Q: The target is a CbiX family protein from Mycobacterium. Where does this 65-residue minibinder sit on it?

Target: MILAAAGTSNDRAHADLHTARTFLSTLTGSHVELAFAATGGPDVCTAVADARRMGARRVVVVSYLLAEGLFQERLRACGADLVTPPLGEHPGLARLIAGRFRGAIRRRLGSRRMQRMPN

Starting binder: SDFYFERFLRASPSTQIRVLRIFREVMGDEEKWAEMVRDFIEYFELEGDTEKAEALKKFLAEATA

A model of the two together, with the target as the first chain:
């Protein structure tokens, strides 16, 4: 099983991906590899090819992408037997993420406005 | 974690609009949704990202027409 993300540039986001990897591994009883569609390594297509070389008969890619786009299309083109839809196709999860976005942008605006005020 | 949020800020305008359409469908509160879109517009204006700010302004105007 391959957990596929676009990539990440910070330590907290990286830790969240490893937490998701561990959680999936525990729930499925399967080994889960982390792979990346944009930045970071290993690349998803490389991870799929390696799994097949190691004798996997069925390769599943679990998308950790939020929405359809070029990266989701790349996941589907890597030769896996199954690629899950983006997380945004799950209405309950999408609603939770939307709530988090609303809170996060308000916090980011608060910080940005304070950086401007001293002038 | 704010993994999706940080990815969203760096995404293309077309990707951002696609995500915001999904959020509109699932939030069920048009006023909270529109407020969130205006908050993103203000953020991109403060960052000097005119392309994203203008794309979201056009999107919001069309969505609420």
């Amino acid at each position: 099983m391959i957990l596929a993300a676009a990539g990440t540039s910070n330590d907290r986001a990286h830790a969240d991906l490893h937490t998701a990897r561990t959680f999936l591994s525990t729930l499925t009883g399967s080994h889960v590899e982390l792979a990346f569609a944009a930045t970071g390594g290993p690349d998803v297509c490389t991870a799929v090819a390696d799994a097949r070389r190691m004798g996997a008969r069925r390769v599943v890619v679990v998308s950790y992408l939020l929405a359809e786009g070029l990266f989701q299309e790349r996941l589907r083109a890597c030769g896996a037997d199954l690629v899950t839809p983006p997380l945004g196709e799950h209405p309950g999860l999408a609603r939770l993420i939307a709530g988090r976005f609303r809170g996060a942008i308000r916090r980011r605006l608060g910080s940005r406005r304070m950086q401007r005020m001293p002038n | 974690s704010d993994f999706y949020f940080e990815r969203f800020l760096r995404a293309s305008p077309s990707t951002q609009i696609r995500v915001l359409r999904i959020f509109r469908e699932v939030m069920g509160d048009e006023e909270k949704w529109a407020e969130m879109v205006r908050d993103f517009i203000e953020y991109f204006e403060l960052e000097g990202d005119t392309e994203k700010a203008e794309a979201l302004k056009k999107f919001l105007a069309e969505a609420t027409a």

A: Its three helices cover a hydrophobic patch, including target Tyr64, Leu66, Ile97, Phe101 and Ile105, beside an arginine-rich stretch. Every structure here is computed, and every effect on binding comes from a calculated assessment of the interface rather than an experiment.

Q: Each trial swaps binder residues in the best design so far, the reference. What does p.Ile22Phe do?

A: Ile22, in helix 2, rests against target Ala67 and Gly88. The variant ranks worse. No reliable pose emerges, perhaps because the ring is too bulky.

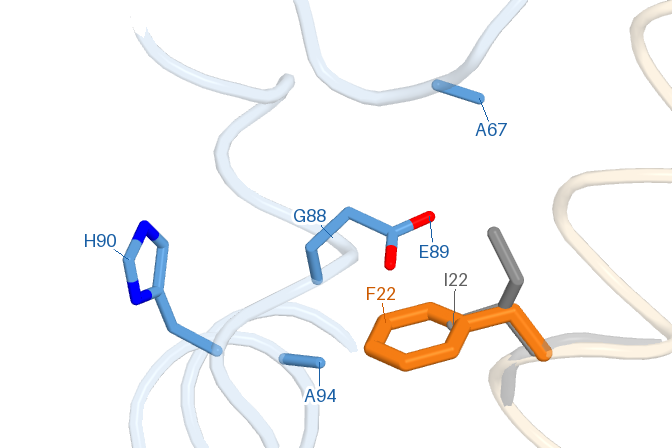
Swap p.Ile22Phe near target Ala67 and Gly88, with the old side chain gray, the new orange and target residues blue. Here and below, any dashes link polar atoms that lie close in one sampled model; the text goes by what most predictions agree on, which may be fewer bonds.

Q: And p.Arg18Lys?

A: Arg18, in helix 2, grazes target Glu68 and Gly69. Predicted affinity increases, making this the reference. Lys18 meets target Thr26 in a shifted pose, where binder Tyr4 gains contacts and Phe3 loses some, so the benefit may be indirect.

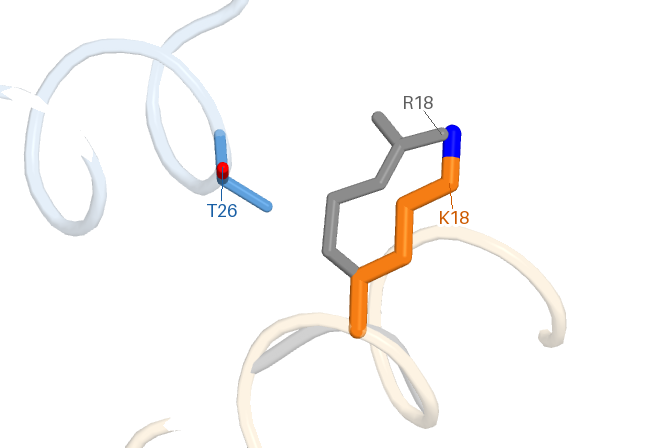
Swap p.Arg18Lys beside target Thr26.

Q: What about p.Ser1Glu/p.Arg7His?

A: Ser1 has no steady partner; Arg7, in helix 1, touches target Leu27 and hydrogen-bonds to Thr28's backbone. The modelled interface deteriorates sharply. The pose becomes uncertain, and neither swap can be singled out.

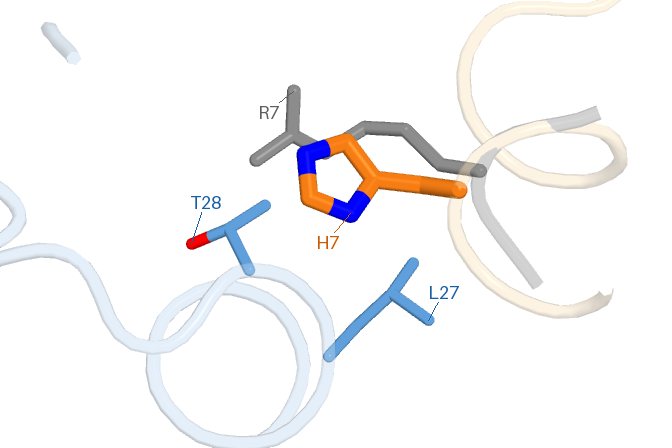
Swap p.Arg7His near target Leu27 and Thr28.

Q: How does p.Arg7Glu/p.Phe23His fare?

A: Arg7 holds those same contacts, while binder Phe23 meets the target's Phe23, Ile97, Ala98 and Phe101. The pair ranks better and is kept. His23 retains the last three partners, and Glu7 hardly reaches the target. The pose shifts again, restoring binder Phe3's packing, which may explain the gain.

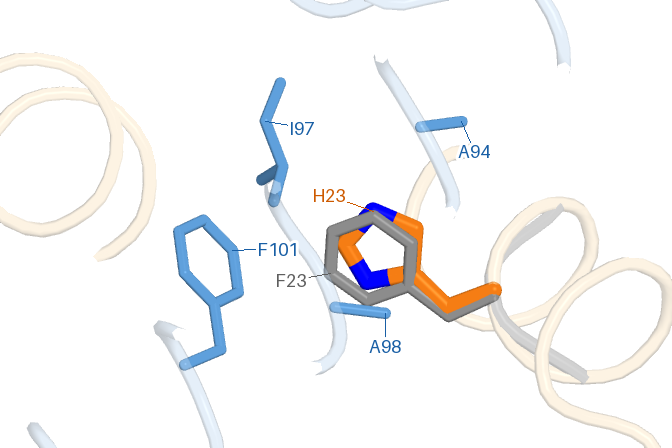
Swap p.Phe23His near target Ile97, Ala98 and Phe101.

Q: And p.Tyr4Leu/p.Glu7Arg?

A: Tyr4 sits in the hydrophobic patch, hydrogen-bonding to target Tyr64's backbone; Glu7 skims target Ala6, Gly7 and Leu66. The predicted effect is negative. Leu4 keeps the packing partners without that bond, and Arg7 makes little contact. Losing the ring or reversing the charge could be responsible.

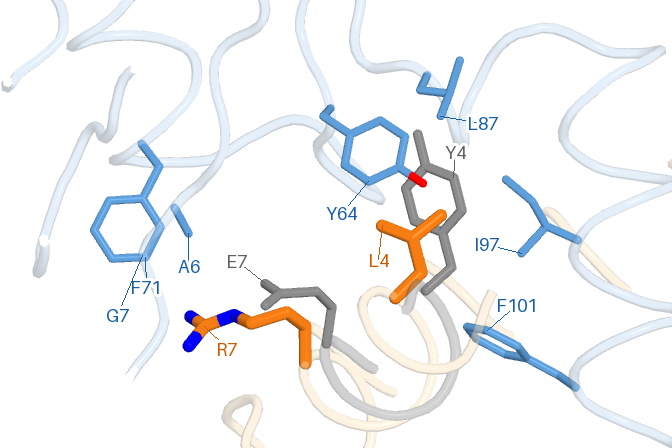
Swaps p.Tyr4Leu/p.Glu7Arg near target Gly7, Tyr64 and Phe101.

Q: What comes of p.Phe40Val/p.Leu46Trp?

A: In helix 3, Phe40 covers target Phe101 and Ile105, and Leu46 contacts target Arg112. Predicted affinity decreases greatly. The binder finds no convincing placement, possibly because valine leaves a hydrophobic gap, though tryptophan may contribute.

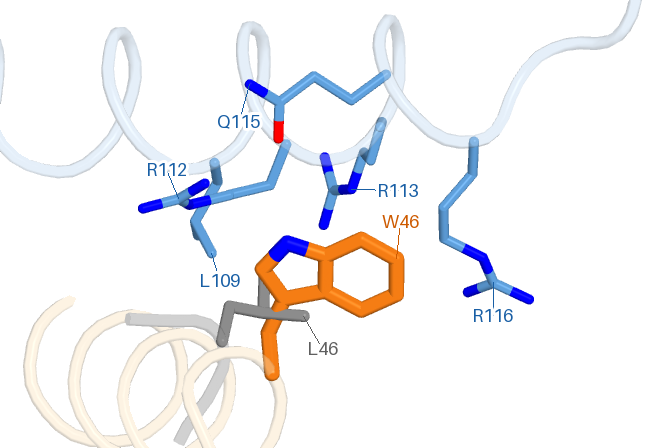
Swap p.Leu46Trp near target Arg112 and Arg116.

Q: And p.Tyr4Phe/p.Glu25Lys?

A: Tyr4 still bonds to target Tyr64's backbone; Glu25 has no stable contact. The modelled interface improves, and both swaps carry forward. Phe4 loses the bond but adds target Leu65, while binder Lys18 gains a hydrogen bond to target Glu68's backbone. A nonpolar ring may suit this patch, although Lys25, also without a partner, could help indirectly.

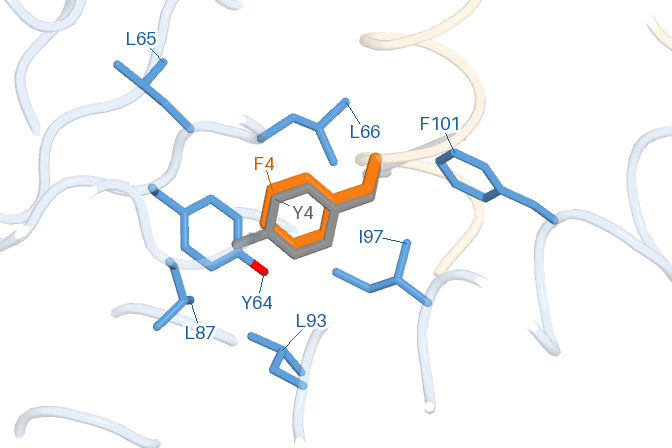
Swap p.Tyr4Phe among target Tyr64, Leu65, Leu66 and Phe101.

Q: What does p.Val19Ala/p.Val26Leu do?

A: Val19 touches target Leu66; Val26 lies against target Pro91, Ala94 and Arg95, with a backbone hydrogen bond to the last. This ranks far worse. Ala19 still reaches Leu66, but Leu26 loses Arg95 and other helix 2 contacts disappear, suggesting a poorly seated helix.

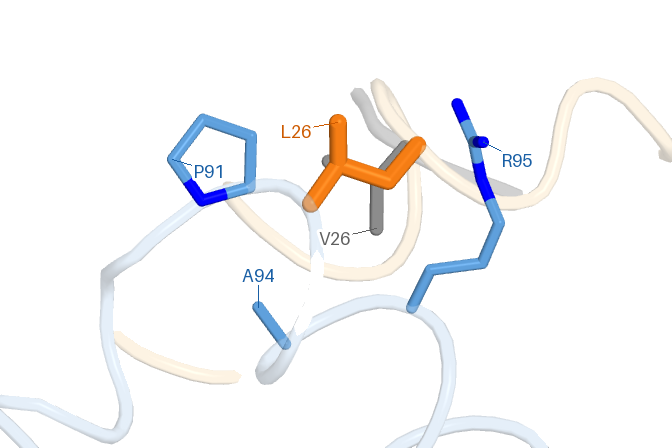
Swap p.Val26Leu near target Pro91, Ala94 and Arg95.

Q: And p.Ile22Phe on the present reference?

A: Ile22 now contacts target Glu89. The predicted effect is strongly negative. Phe22 adds target Ala94, but binder Val26 loses target Pro91, so the ring may displace its neighbor.

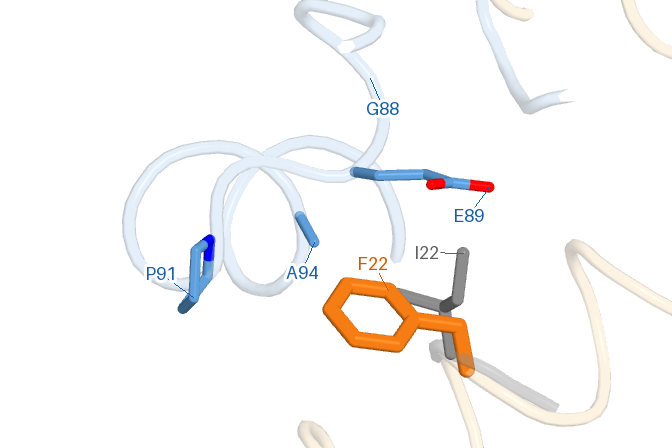
Swap p.Ile22Phe near target Glu89, Pro91 and Ala94.

Q: What about p.Glu47Leu?

A: Glu47, in helix 3, forms a salt bridge with target Arg112. Predicted affinity is about unchanged, and the reference stays. Leu47 only brushes that arginine, suggesting the bridge is dispensable.

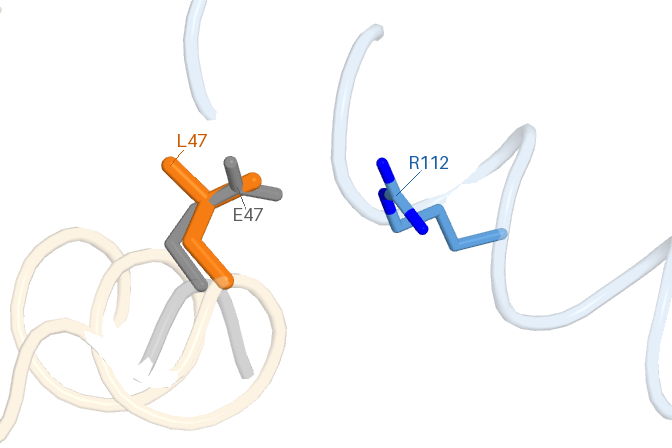
Swap p.Glu47Leu beside target Arg112.

Q: And p.Glu35Lys?

A: Glu35 pairs with target Arg102 and Arg106. The variant ranks about level and is not adopted. Lys35 loses both salt bridges; competition from water may limit their worth.

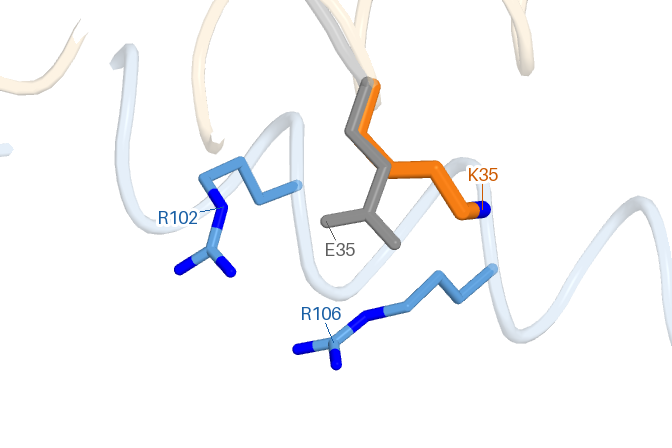
Swap p.Glu35Lys near target Arg102 and Arg106.

Q: How does p.Lys18Asn/p.Val26Gln fare?

A: Lys18 bonds to target Glu68's backbone, and Val26 meets target Pro91, Ala94 and Arg95. The modelled interface deteriorates markedly. The shorter Asn18 loses its bond, while Gln26 keeps its contacts. Either the lost reach or a larger, polar group at 26 could be costly.

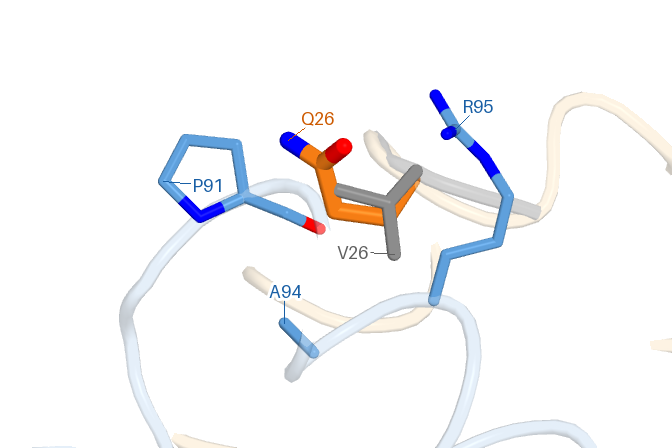
Swap p.Val26Gln near target Pro91, Ala94 and Arg95.

Q: And p.Leu46Tyr?

A: Leu46 holds target Arg112 through packing and a backbone hydrogen bond. The predicted effect is neutral, leaving the reference in place. Tyr46 adds target Leu109, Arg113 and Arg116, so extra contact here apparently buys little.

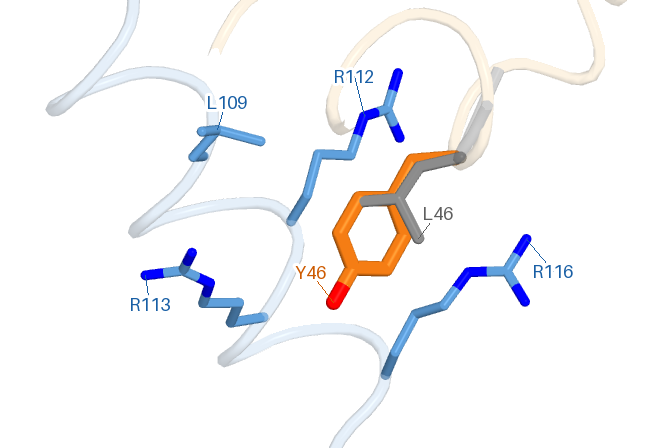
Swap p.Leu46Tyr near target Leu109, Arg112, Arg113 and Arg116.

Q: What happens with p.Asp39Tyr?

A: Asp39, in helix 3, touches target Ile105 and Leu109 and forms a salt bridge with Arg106. Predicted affinity decreases steeply. No dependable pose remains; a large neutral ring may crowd a spot suited to a small acid.

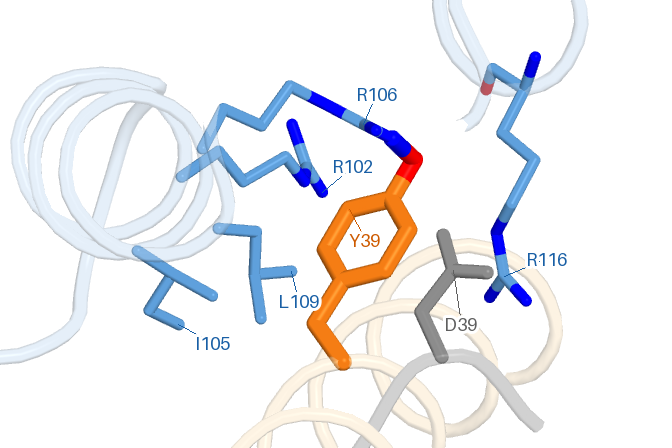
Swap p.Asp39Tyr near target Ile105, Arg106 and Leu109.

Q: And p.Glu7Arg/p.His23Phe?

A: Glu7 lies at the interface's fringe, and His23 against target Ile97, Ala98 and Phe101. Restoring the original residues ranks far worse. Binder Phe23 keeps those partners and Arg7 has no steady one, but binder Phe4, Phe8 and Lys18 each lose contact with a partner. The pair may influence how the whole binder sits.

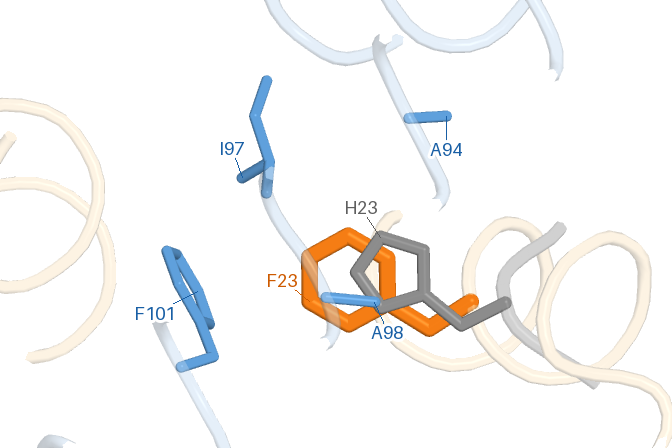
Swap p.His23Phe near target Ile97, Ala98 and Phe101.

Q: What about p.Phe4Ile/p.Phe40Val?

A: Both rings lie on the hydrophobic patch, sharing target Phe101. The modelled interface deteriorates severely. Ile4 loses target Leu65 and Ile97, and Val40 loses Phe101. Smaller branched side chains probably underfill the patch.

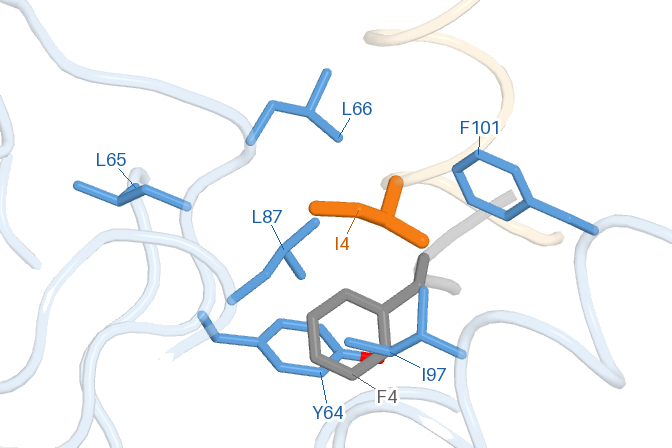
Swap p.Phe4Ile near target Leu65, Ile97 and Phe101.

Q: And p.Phe5Asp/p.Glu42Val?

A: Phe5 covers target Phe101, Ala104, Ile105 and Arg108; Glu42 touches target Leu109 and pairs with Arg113. There is a large decrease in predicted affinity. The binder cannot be placed reliably. Burying aspartate against nonpolar residues is a plausible cause, though Val42 may share the blame.

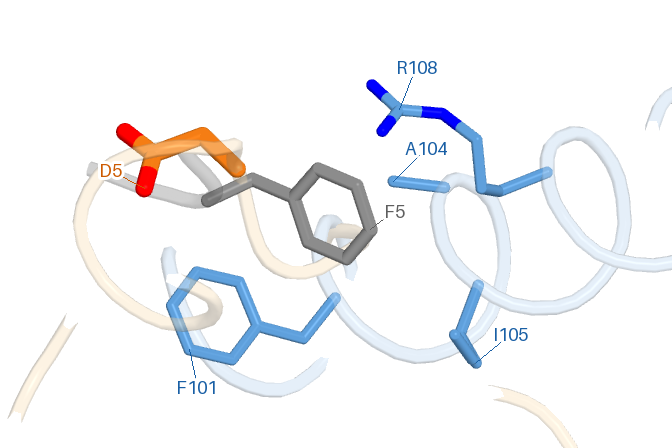
Swap p.Phe5Asp near target Phe101, Ala104, Ile105 and Arg108.

Q: What does p.Phe3Lys do?

A: Phe3, in helix 1, nestles against target Ala13, Asp16, Leu17 and Tyr64. The predicted effect is negative. Lys3 gains a hydrogen bond to Tyr64's backbone but loses Ala13 and Asp16, suggesting the ring's packing matters more.

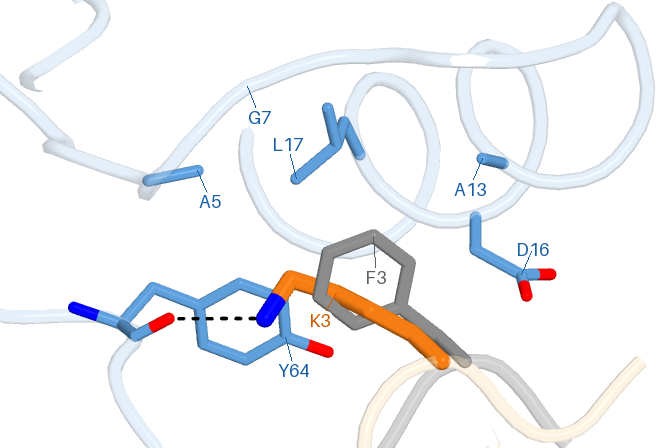
Swap p.Phe3Lys near target Ala13, Asp16, Leu17 and Tyr64.

Q: And p.Asp39Ile/p.Tyr43Glu?

A: Asp39 bridges to target Arg106, and Tyr43 lies along target Ile105, Arg108 and Leu109. The design ranks far worse. Its pose is unresolved; removing the acid at 39, the ring at 43, or both may be why.

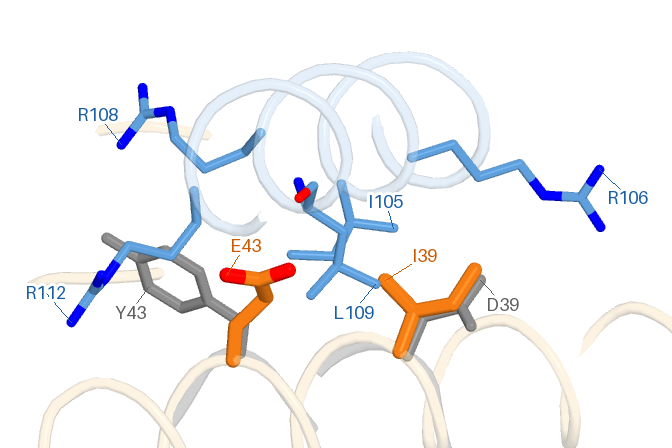
Swaps p.Asp39Ile/p.Tyr43Glu near target Ile105, Arg106, Arg108 and Leu109.

Q: Which design is best overall?

A: The one carrying p.Tyr4Phe/p.Arg7Glu/p.Arg18Lys/p.Phe23His/p.Glu25Lys. It ranks far better than the start, with a confidently predicted interface.

Final binder: SDFFFEEFLRASPSTQIKVLRIHRKVMGDEEKWAEMVRDFIEYFELEGDTEKAEALKKFLAEATA

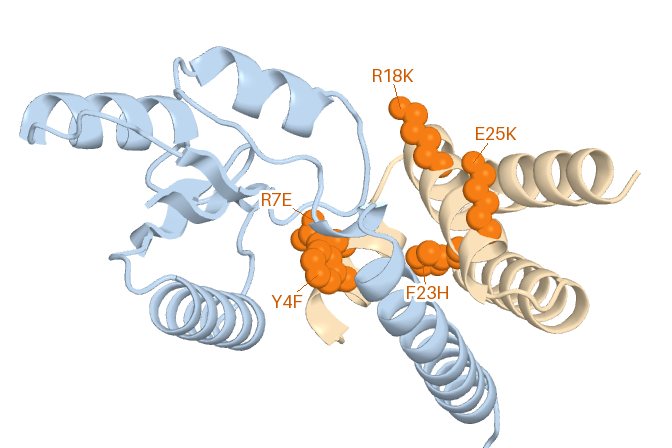
The final complex, target pale blue and binder pale orange, with changed side chains as orange spheres.

Q: So what does this target want from a binder?

A: The predictions favor aromatic rings on and around the hydrophobic patch: binder Phe3, Phe4, Phe5, Phe40 and Tyr43, although only Phe3 is tested alone. In helix 2 they favor compact nonpolar Val19, Ile22 and Val26, with Lys18 reaching the target backbone. Binder Glu7 and His23 are favored as a pair, as is a small acid at 39 facing target Arg106.

They disfavor bulky rings at binder positions 22 and 39, and variants that shrink or charge the interface aromatics. The salt bridges at 35 and 47 each appear optional, and a larger side chain at 46 brings no predicted gain.